# Fitting a Minibinder to a Winged Helix DNA-Binding Protein

A phenylalanine near the end of a helix was the landmark of this binding site. Its aromatic ring offered a broad nonpolar surface, accompanied by other hydrophobic side chains and by backbone groups available for hydrogen bonding. The target was a winged helix DNA-binding protein from Gammaproteobacteria, or possibly one domain of it, and the binder was a minibinder of 69 residues.

Target sequence: MDNEGFLNSLGLVDLISEKHKQLRARMMKRVELQFGNVFSQMDIYLISLVEYEAMSVSESARYMNISRQAAHKHVKHLVSLNFVDLTISESNRREKIVSLTSSGKELSQQINQIKSELDAELKDSLGDASFDKLKLLLKGDW

Starting binder sequence: MEEELSPMAKQFVGALRNIARIYKKGGVSKDEIRKVLEQMLRNFVKKNPDKVTEEDEKILKKIIDELVQ

The predicted pose of the binder on its target:
């Protein structure tokens, strides 16, 4: 199947879905090149969520759109690698809060550098005006 | 020693160095760094049985020793 032909057949909703998949694949290839096969896509997403705001395992599962059990497995993986910590919530002792360790913060900075490099490539490919407009449109309320 | 590695194993050395650097910056103990790098090596060998030789694995273990210091 010709990729350009397939994309031309899609409406906007499906185009966004396909572009999201393509960009994630590009990012994960660079993550694998830089760090080996250590991190899944969900591990990277969890790091990004927790970098933005420390949160419970339950909250992480909701943002990731997976079961709490599945989210906990990703959290345990990152704990075993010393990139996140689990601590008991002061407000709810049945809840555990996921936060980045010092190593997790450094890893997050490296991941953010990969994302910045991809943004630069998109900007070169699309042109500055188109890139800035697309970013502005994506930030808008739909 | 590193120049004797297969191409795939040479690329993997970069990954080991990057992870080791992150851990050292984060103040992770030498024992914990070794534990993670050795796990990375085990997973690398398991996923690439036709591309990673026993000589590659020996060299990578020595590189892990150096990185932990």
């Amino acid at each position: 199947m010709d990729n350009e032909g397939f994309l031309n057949s899609l409406g906007l909703v499906d185009l966004i879905s396909e572009k999201h998949k393509q960009l994630r694949a590009r990012m994960m290839k660079r993550v694998e090149l830089q760090f080996g096969n250590v991190f899944s896509q969900m591990d990277i997403y969890l790091i990004s969520l927790v970098e933005y705001e420390a949160m419970s395992v339950s909250e992480s599962a909701r943002y990731m759109n997976i079961s709490r059990q599945a989210a906990h497995k990703h959290v345990k993986h990152l704990v075993s690698l010393n990139f996140v910590d689990l601590t008991i919530s002061e407000s709810n002792r049945r809840e555990k809060i996921v936060s980045l360790t010092s190593s997790g913060k450094e890893l997050s900075q490296q991941i953010n550098q990969i994302k910045s490099e991809l943004d630069a490539e998109l900007k070169d490919s699309l042109g500055d005006a188109s890139f800035d407009k697309l970013k502005l449109l994506l930030k808008g309320d739909w | 020693m590193e120049e004797e590695l297969s191409p795939m194993a040479k690329q993997f050395v970069g990954a080991l160095r990057n992870i080791a650097r992150i851990y050292k910056k984060g103040g992770v103990s030498k024992d914990e760094i070794r534990k993670v790098l050795e796990q990375m090596l085990r997973n690398f060998v398991k996923k690439n049985p036709d591309k990673v030789t026993e000589e590659d694995e020996k060299i990578l273990k020595k590189i892990i020793d150096e990185l932990v210091q």

All structures and changes in binding described here were computed from modelled interfaces, and none was measured.

In the starting model, binder helix 1 placed A15, N18, I19 and I22 against that phenylalanine, target F35, while Y23 and K25 reached neighboring parts of the site. Helix 2 contributed V36, M40 and K47. Each mutant was made from, and compared with, the best design so far, called the template.

## 1. N18Q and K25F

Binder N18, in helix 1, donated or accepted a hydrogen bond at the backbone of target Q34 and rested against F35. Binder K25, farther along the helix, formed a salt bridge with target E106. This mutant lengthened the first residue to glutamine and replaced the second with phenylalanine.

The double mutant was predicted to bind far less strongly, and it could not be placed reliably on the target. The longer amide may have overshot its backbone partner, and phenylalanine had no charge to offer E106. With both changes made together, their shares of the loss were unknown.

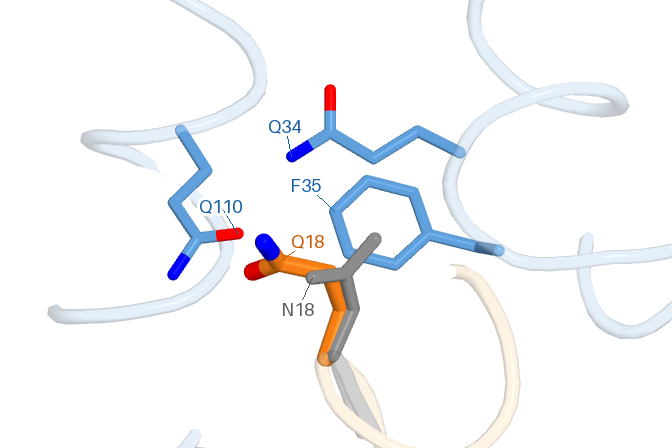
Binder change N18Q near target Q34, F35 and Q110, with the old side chain in gray, the new one in orange and target residues in blue. Only one of the repeated predictions is pictured each time, with dashes for its possible hydrogen bonds; the text follows the consensus of the predictions, so the two can differ.

## 2. N18I

Here binder N18, the partner of target Q34 and F35, was changed alone to isoleucine, a nonpolar residue of similar size.

For the binder carrying N18I, the modelled association was strongly disfavored relative to the template, and no dependable binding geometry emerged. An isoleucine side chain cannot form hydrogen bonds. Together with the glutamine mutant, this suggested that the position needed a polar group at just the reach of asparagine.

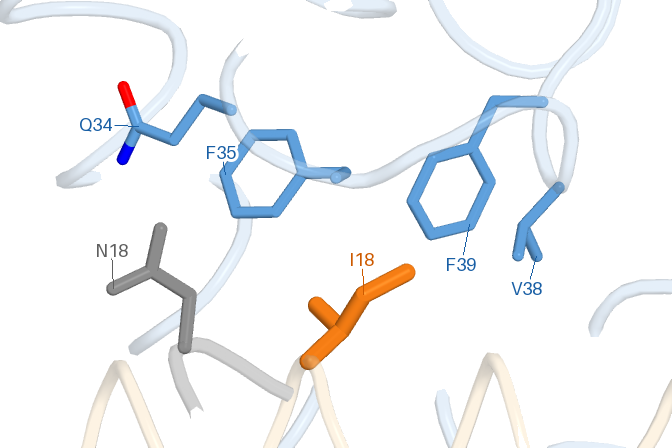
Binder change N18I beside target Q34, F35, V38 and F39.

## 3. Y23K

Binder Y23, in helix 1, laid its ring against target L81 and F83 and formed a hydrogen bond with the L81 backbone. It was changed to lysine.

With Y23K, the predicted association seemed to hold. The lysine kept the bond to the L81 backbone, added others to the N82 backbone and to S103, and lay against F83 and S103. Binder I19, G26 and Q39 gained contacts with target F83, S102 and L81, respectively, while binder M40 and K47 lost theirs. A long chain ending in a hydrogen bond donor could apparently stand in for tyrosine, but without an advantage, so Y23 was retained.

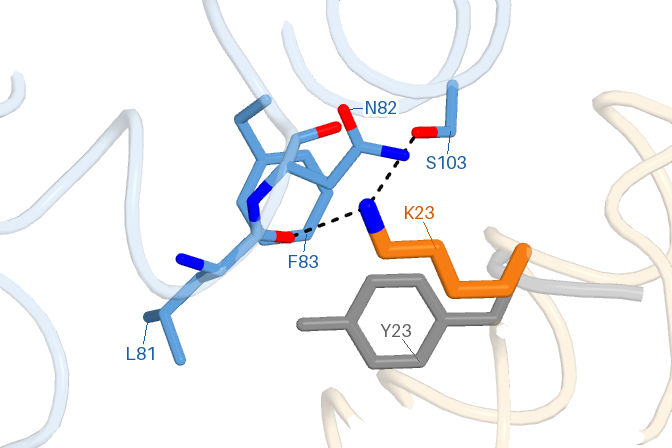
Binder change Y23K among target L81, N82, F83 and S103.

## 4. I22Q

Binder I22, in helix 1, sat between target F35 and the helix bearing S103, E106, L107 and Q110, touching all of them. The change to glutamine introduced an unbranched side chain with a polar tip.

In the I22Q mutant, computed recognition of the target was much poorer, and the binder's position became uncertain. An amide pressed against F35 and L107 would probably give up bonds to water without finding adequate replacements.

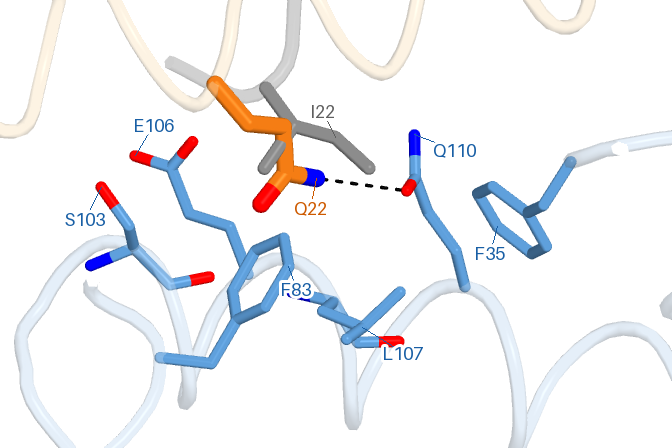
Binder change I22Q surrounded by target F35, F83, S103, E106, L107 and Q110.

## 5. I19E

Binder I19, one helical turn before I22, contacted the rings of target F35 and F39. It was replaced with negatively charged glutamate.

The I19E mutant was expected to bind much more weakly than the template, and its model gave no trustworthy complex. The likely cause was the cost of stripping water from a carboxylate among aromatic rings that could not compensate its charge.

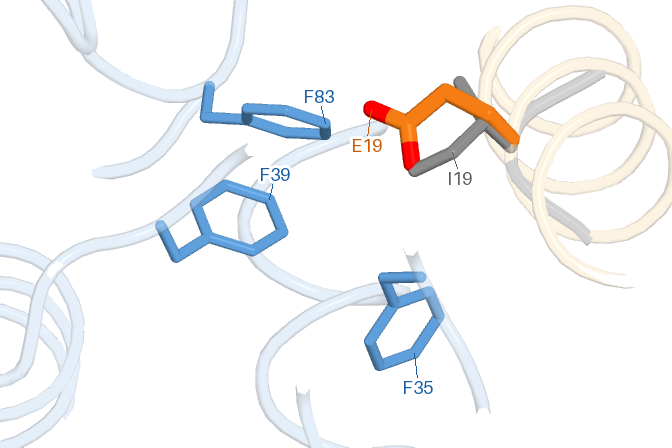
Binder change I19E, laid onto the template's pose, with target F35, F39 and F83.

## 6. I22A

Binder I22, which spanned the space from target F35 to L107 and its neighbors, was shortened to alanine.

The I22A mutant was predicted to bind far less strongly and had no well-defined placement. Alanine is nonpolar and favors helices, so those properties alone were evidently insufficient. Its methyl group probably left empty much of the space that isoleucine had filled.

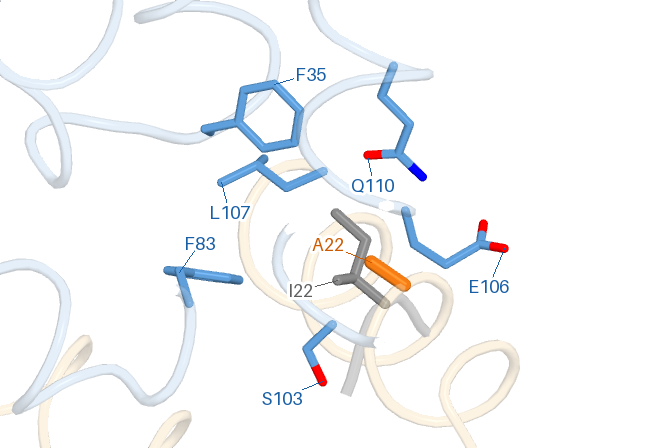
Binder change I22A facing target F35, F83, S103, E106, L107 and Q110.

## 7. I22K

The contacts of binder I22 included acidic E106 as well as nonpolar F35 and L107 on the target. This mutant placed a positively charged lysine among them.

For the binder carrying I22K, the computed association was heavily disfavored, again without a reliable complex. Any attraction to E106 apparently failed to offset the loss of a compact hydrophobic side chain. The glutamine, alanine and lysine results together implied that this position required both bulk and nonpolar character, and I22 stayed.

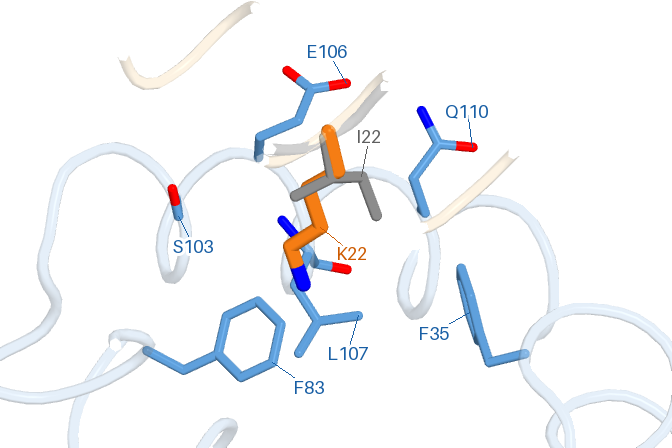
Binder change I22K, superimposed on the template's pose, with target F35, F83, S103, E106, L107 and Q110.

## 8. M40L

Binder M40, in helix 2, rested against V38 in a target loop. The change to leucine exchanged a flexible, linear side chain for a branched one of similar volume.

With M40L, the predicted association improved. The leucine touched both target V38 and L81, and binder I19 also reached V38, although binder K47 lost its contact with target N37. The branched side chain probably joined these nonpolar residues into a more continuous patch, with less flexibility to surrender on binding. This mutant became the template.

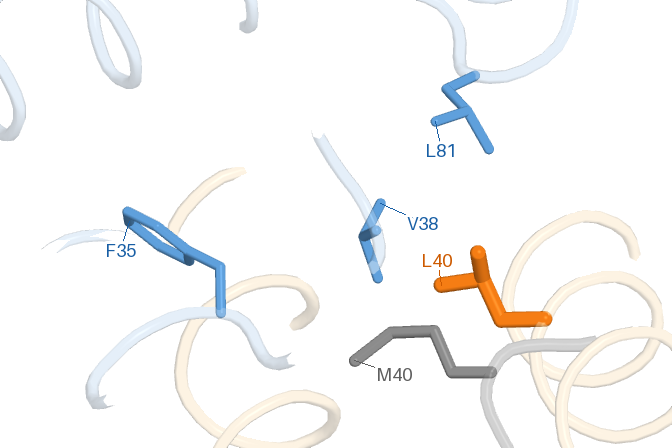
Binder change M40L near target F35, V38 and L81.

## 9. Q11N

Binder Q11, early in helix 1, only grazed target E32. The change to asparagine kept the amide but removed a methylene group.

In the Q11N mutant, modelled recognition of the target was essentially intact. The asparagine made no persistent contact with the target, suggesting that the original one had contributed little. The change was not carried forward.

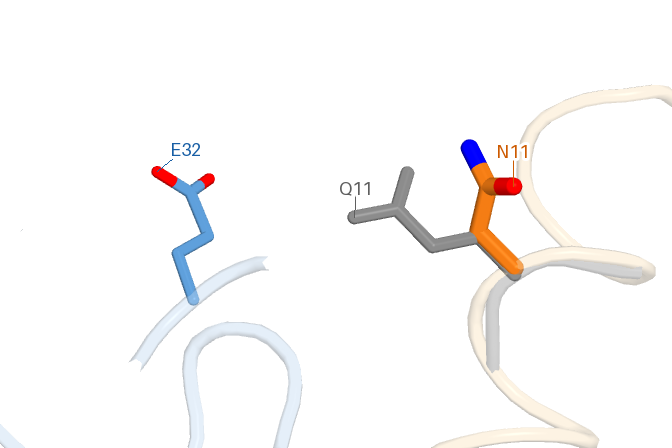
Binder change Q11N near target E32.

## 10. E32A and Q39K

In helix 2, binder E32 brushed target N82, while binder Q39 had no lasting contact with the target. They were changed to alanine and lysine, respectively.

This mutant was expected to bind about as tightly as the template. The alanine had no regular target partner, and the lysine formed a hydrogen bond with target S80. Such a bond at the margin of an interface may gain little over bonding to water, although the two changes could also have offset each other. Neither was kept.

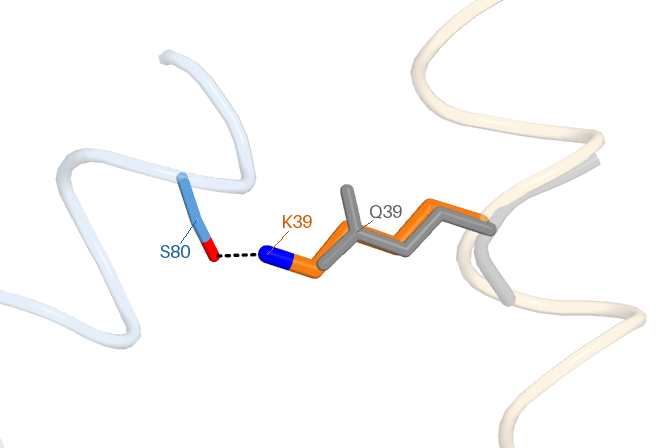
Binder change Q39K beside target S80.

## 11. I19W and Y23L

In this template, binder I19 touched target F35 and V38. Binder Y23 lay against target L81, F83 and S103 and retained its hydrogen bond to the L81 backbone. The changes put tryptophan at position 19 and leucine at position 23.

The double mutant was predicted to bind far less strongly. The tryptophan bonded to the F35 backbone and touched F35, V38, F39, L81 and F83, but the leucine kept only F83. Binder L40 lost target L81, while binder V28 reached target N82 and binder K47 bonded to the N37 backbone.

The large indole may have displaced its neighbors, and leucine could not supply tyrosine's hydrogen bond. Neither effect was isolated, but the added contacts clearly did not guarantee a better prediction.

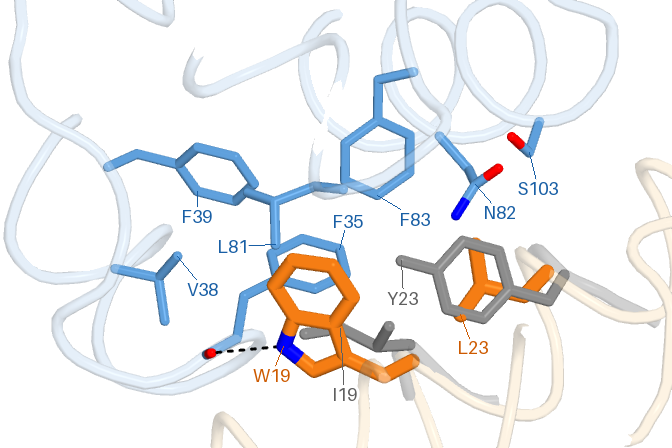
Binder changes I19W and Y23L with target F35, V38, F39, L81, N82, F83 and S103.

## 12. I19T and G26L

Binder I19, against target F35 and V38, was changed to threonine. Binder G26, which lightly touched target S102 and S103 from the end of helix 1, was changed to leucine.

For the binder carrying both changes, the modelled association was strongly disfavored, and no credible placement was found. Threonine may have been too small and polar for the hydrophobic patch. Leucine may have crowded the target or strained the end of the helix, where glycine often permits a tight turn. Either change could have been responsible.

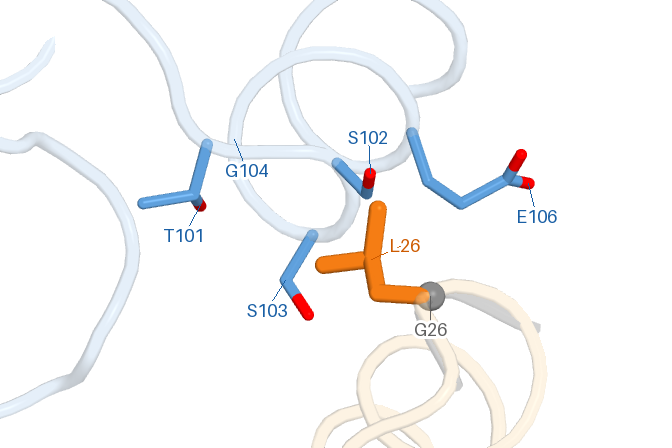
Binder change G26L, laid onto the template's pose, with target T101, S102, S103, G104 and E106.

## 13. L40F

Binder L40 linked target V38 and L81 from helix 2. It was enlarged to phenylalanine.

With L40F, the predicted association deteriorated. The ring kept both contacts and extended to target F39 and F83. Binder Q39 gained contact with L81, but binder I19 lost V38. Since leucine had fared better than both methionine and phenylalanine, shape probably mattered more here than additional hydrophobic area. The template kept L40.

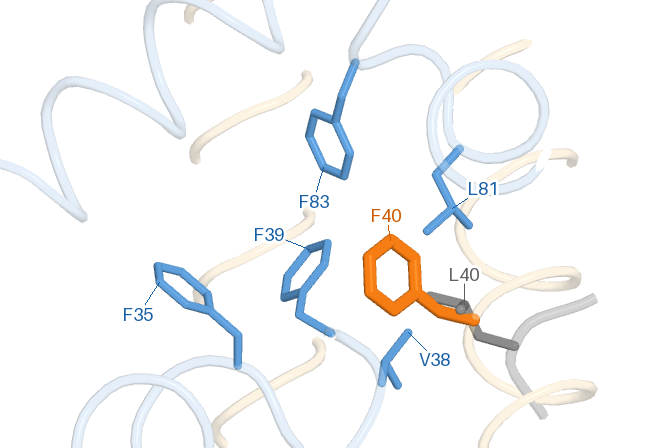
Binder change L40F among target F35, V38, F39, L81 and F83.

## 14. Y23F and K25R

Y23F removed the hydroxyl with which binder Y23 bonded to the backbone of target L81. K25R exchanged one basic residue for another where binder K25 lay against target E106.

In this mutant, computed recognition was poorer. The phenylalanine still touched L81, F83 and S103, and the arginine still touched E106, but the backbone hydrogen bond was gone. Its loss was a plausible cause, since lysine at position 23 had preserved the bond and been tolerated, whereas the leucine mutant had lacked it. A contribution from K25R could not be excluded.

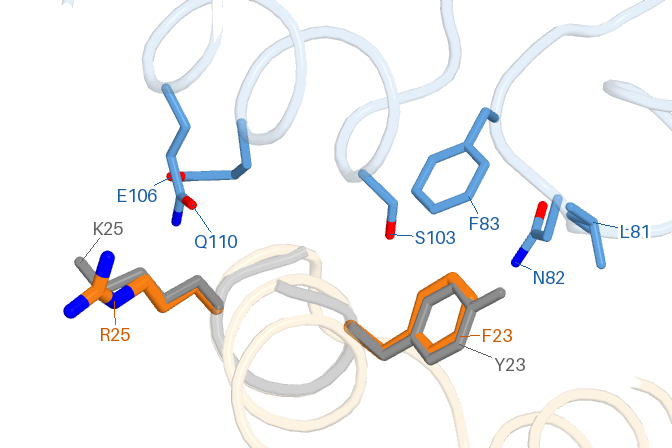
Binder changes Y23F and K25R with target L81, N82, F83, S103, E106 and Q110.

## 15. M1G and G14V

Binder M1, at the amino terminus, had no sustained target contact, and binder G14, within helix 1, just reached target Q34. They were changed to glycine and valine, respectively.

This mutant was expected to bind more tightly than the template. The terminal glycine made no steady contact, and the valine only skimmed target L33 and Q34, so the contacts explained little. Replacing a glycine within the helix may have steadied it, but the changes were not tested separately. Both entered the template.

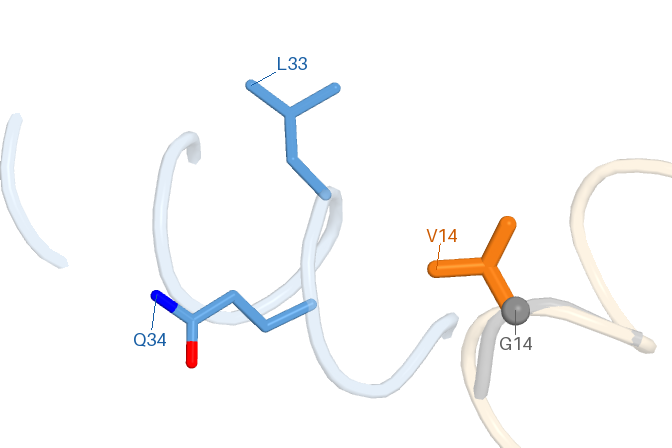
Binder change G14V near target L33 and Q34.

## 16. V36I

Binder V36, in helix 2, rested on target L81. The change to isoleucine added a carbon while preserving the branch next to the backbone.

The V36I mutant was predicted to bind more strongly. The isoleucine still contacted L81, and the salt bridge between binder K25 and target E106, present in the starting design, reappeared. The slightly larger side chain probably fitted L81 more closely and may have adjusted how the binder sat. The change was kept.

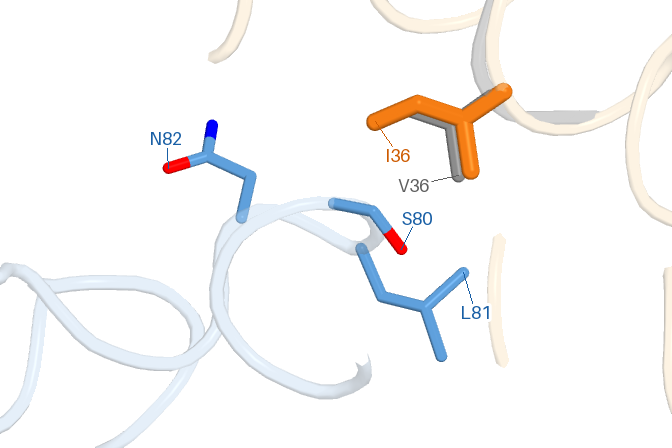
Binder change V36I beside target S80, L81 and N82.

## The resulting design and what the target favored

The best design combined M1G, G14V, V36I and M40L. Its interface was modelled with confidence, and its predicted binding was far better than that of the starting design.

Final binder sequence: GEEELSPMAKQFVVALRNIARIYKKGGVSKDEIRKILEQLLRNFVKKNPDKVTEEDEKILKKIIDELVQ

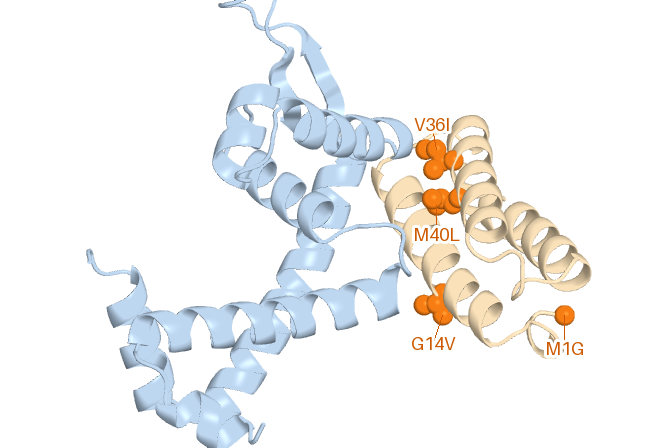
The final complex, with the target in pale blue, the binder in pale orange and side chains that differ from the start as orange spheres.

The predictions favored a closely fitted hydrophobic center with precisely placed polar groups around it. In helix 1, binder A15 rested on target F35, isoleucine at position 22 filled the space between F35 and L107, and isoleucine at position 19 met V38. In helix 2, medium-sized branched residues were preferred: isoleucine at position 36 against target L81, and leucine at position 40 between V38 and L81.

Among the polar contacts, the models favored binder N18 for the backbone of target Q34, and a long hydrogen bond donor at position 23, tyrosine or lysine, for the backbone of L81. Binder K25 complemented target E106, although its contribution was never isolated. The changes tried at peripheral binder positions 11, 32 and 39 made little difference.

The predictions argued against charge at binder positions 19 and 22, a small or polar residue at 22, and giving up the backbone hydrogen bonds at 18 and 23. They also disfavored phenylalanine at 40 and, at least in combination with Y23L, tryptophan at 19, even though both rings touched more of the target.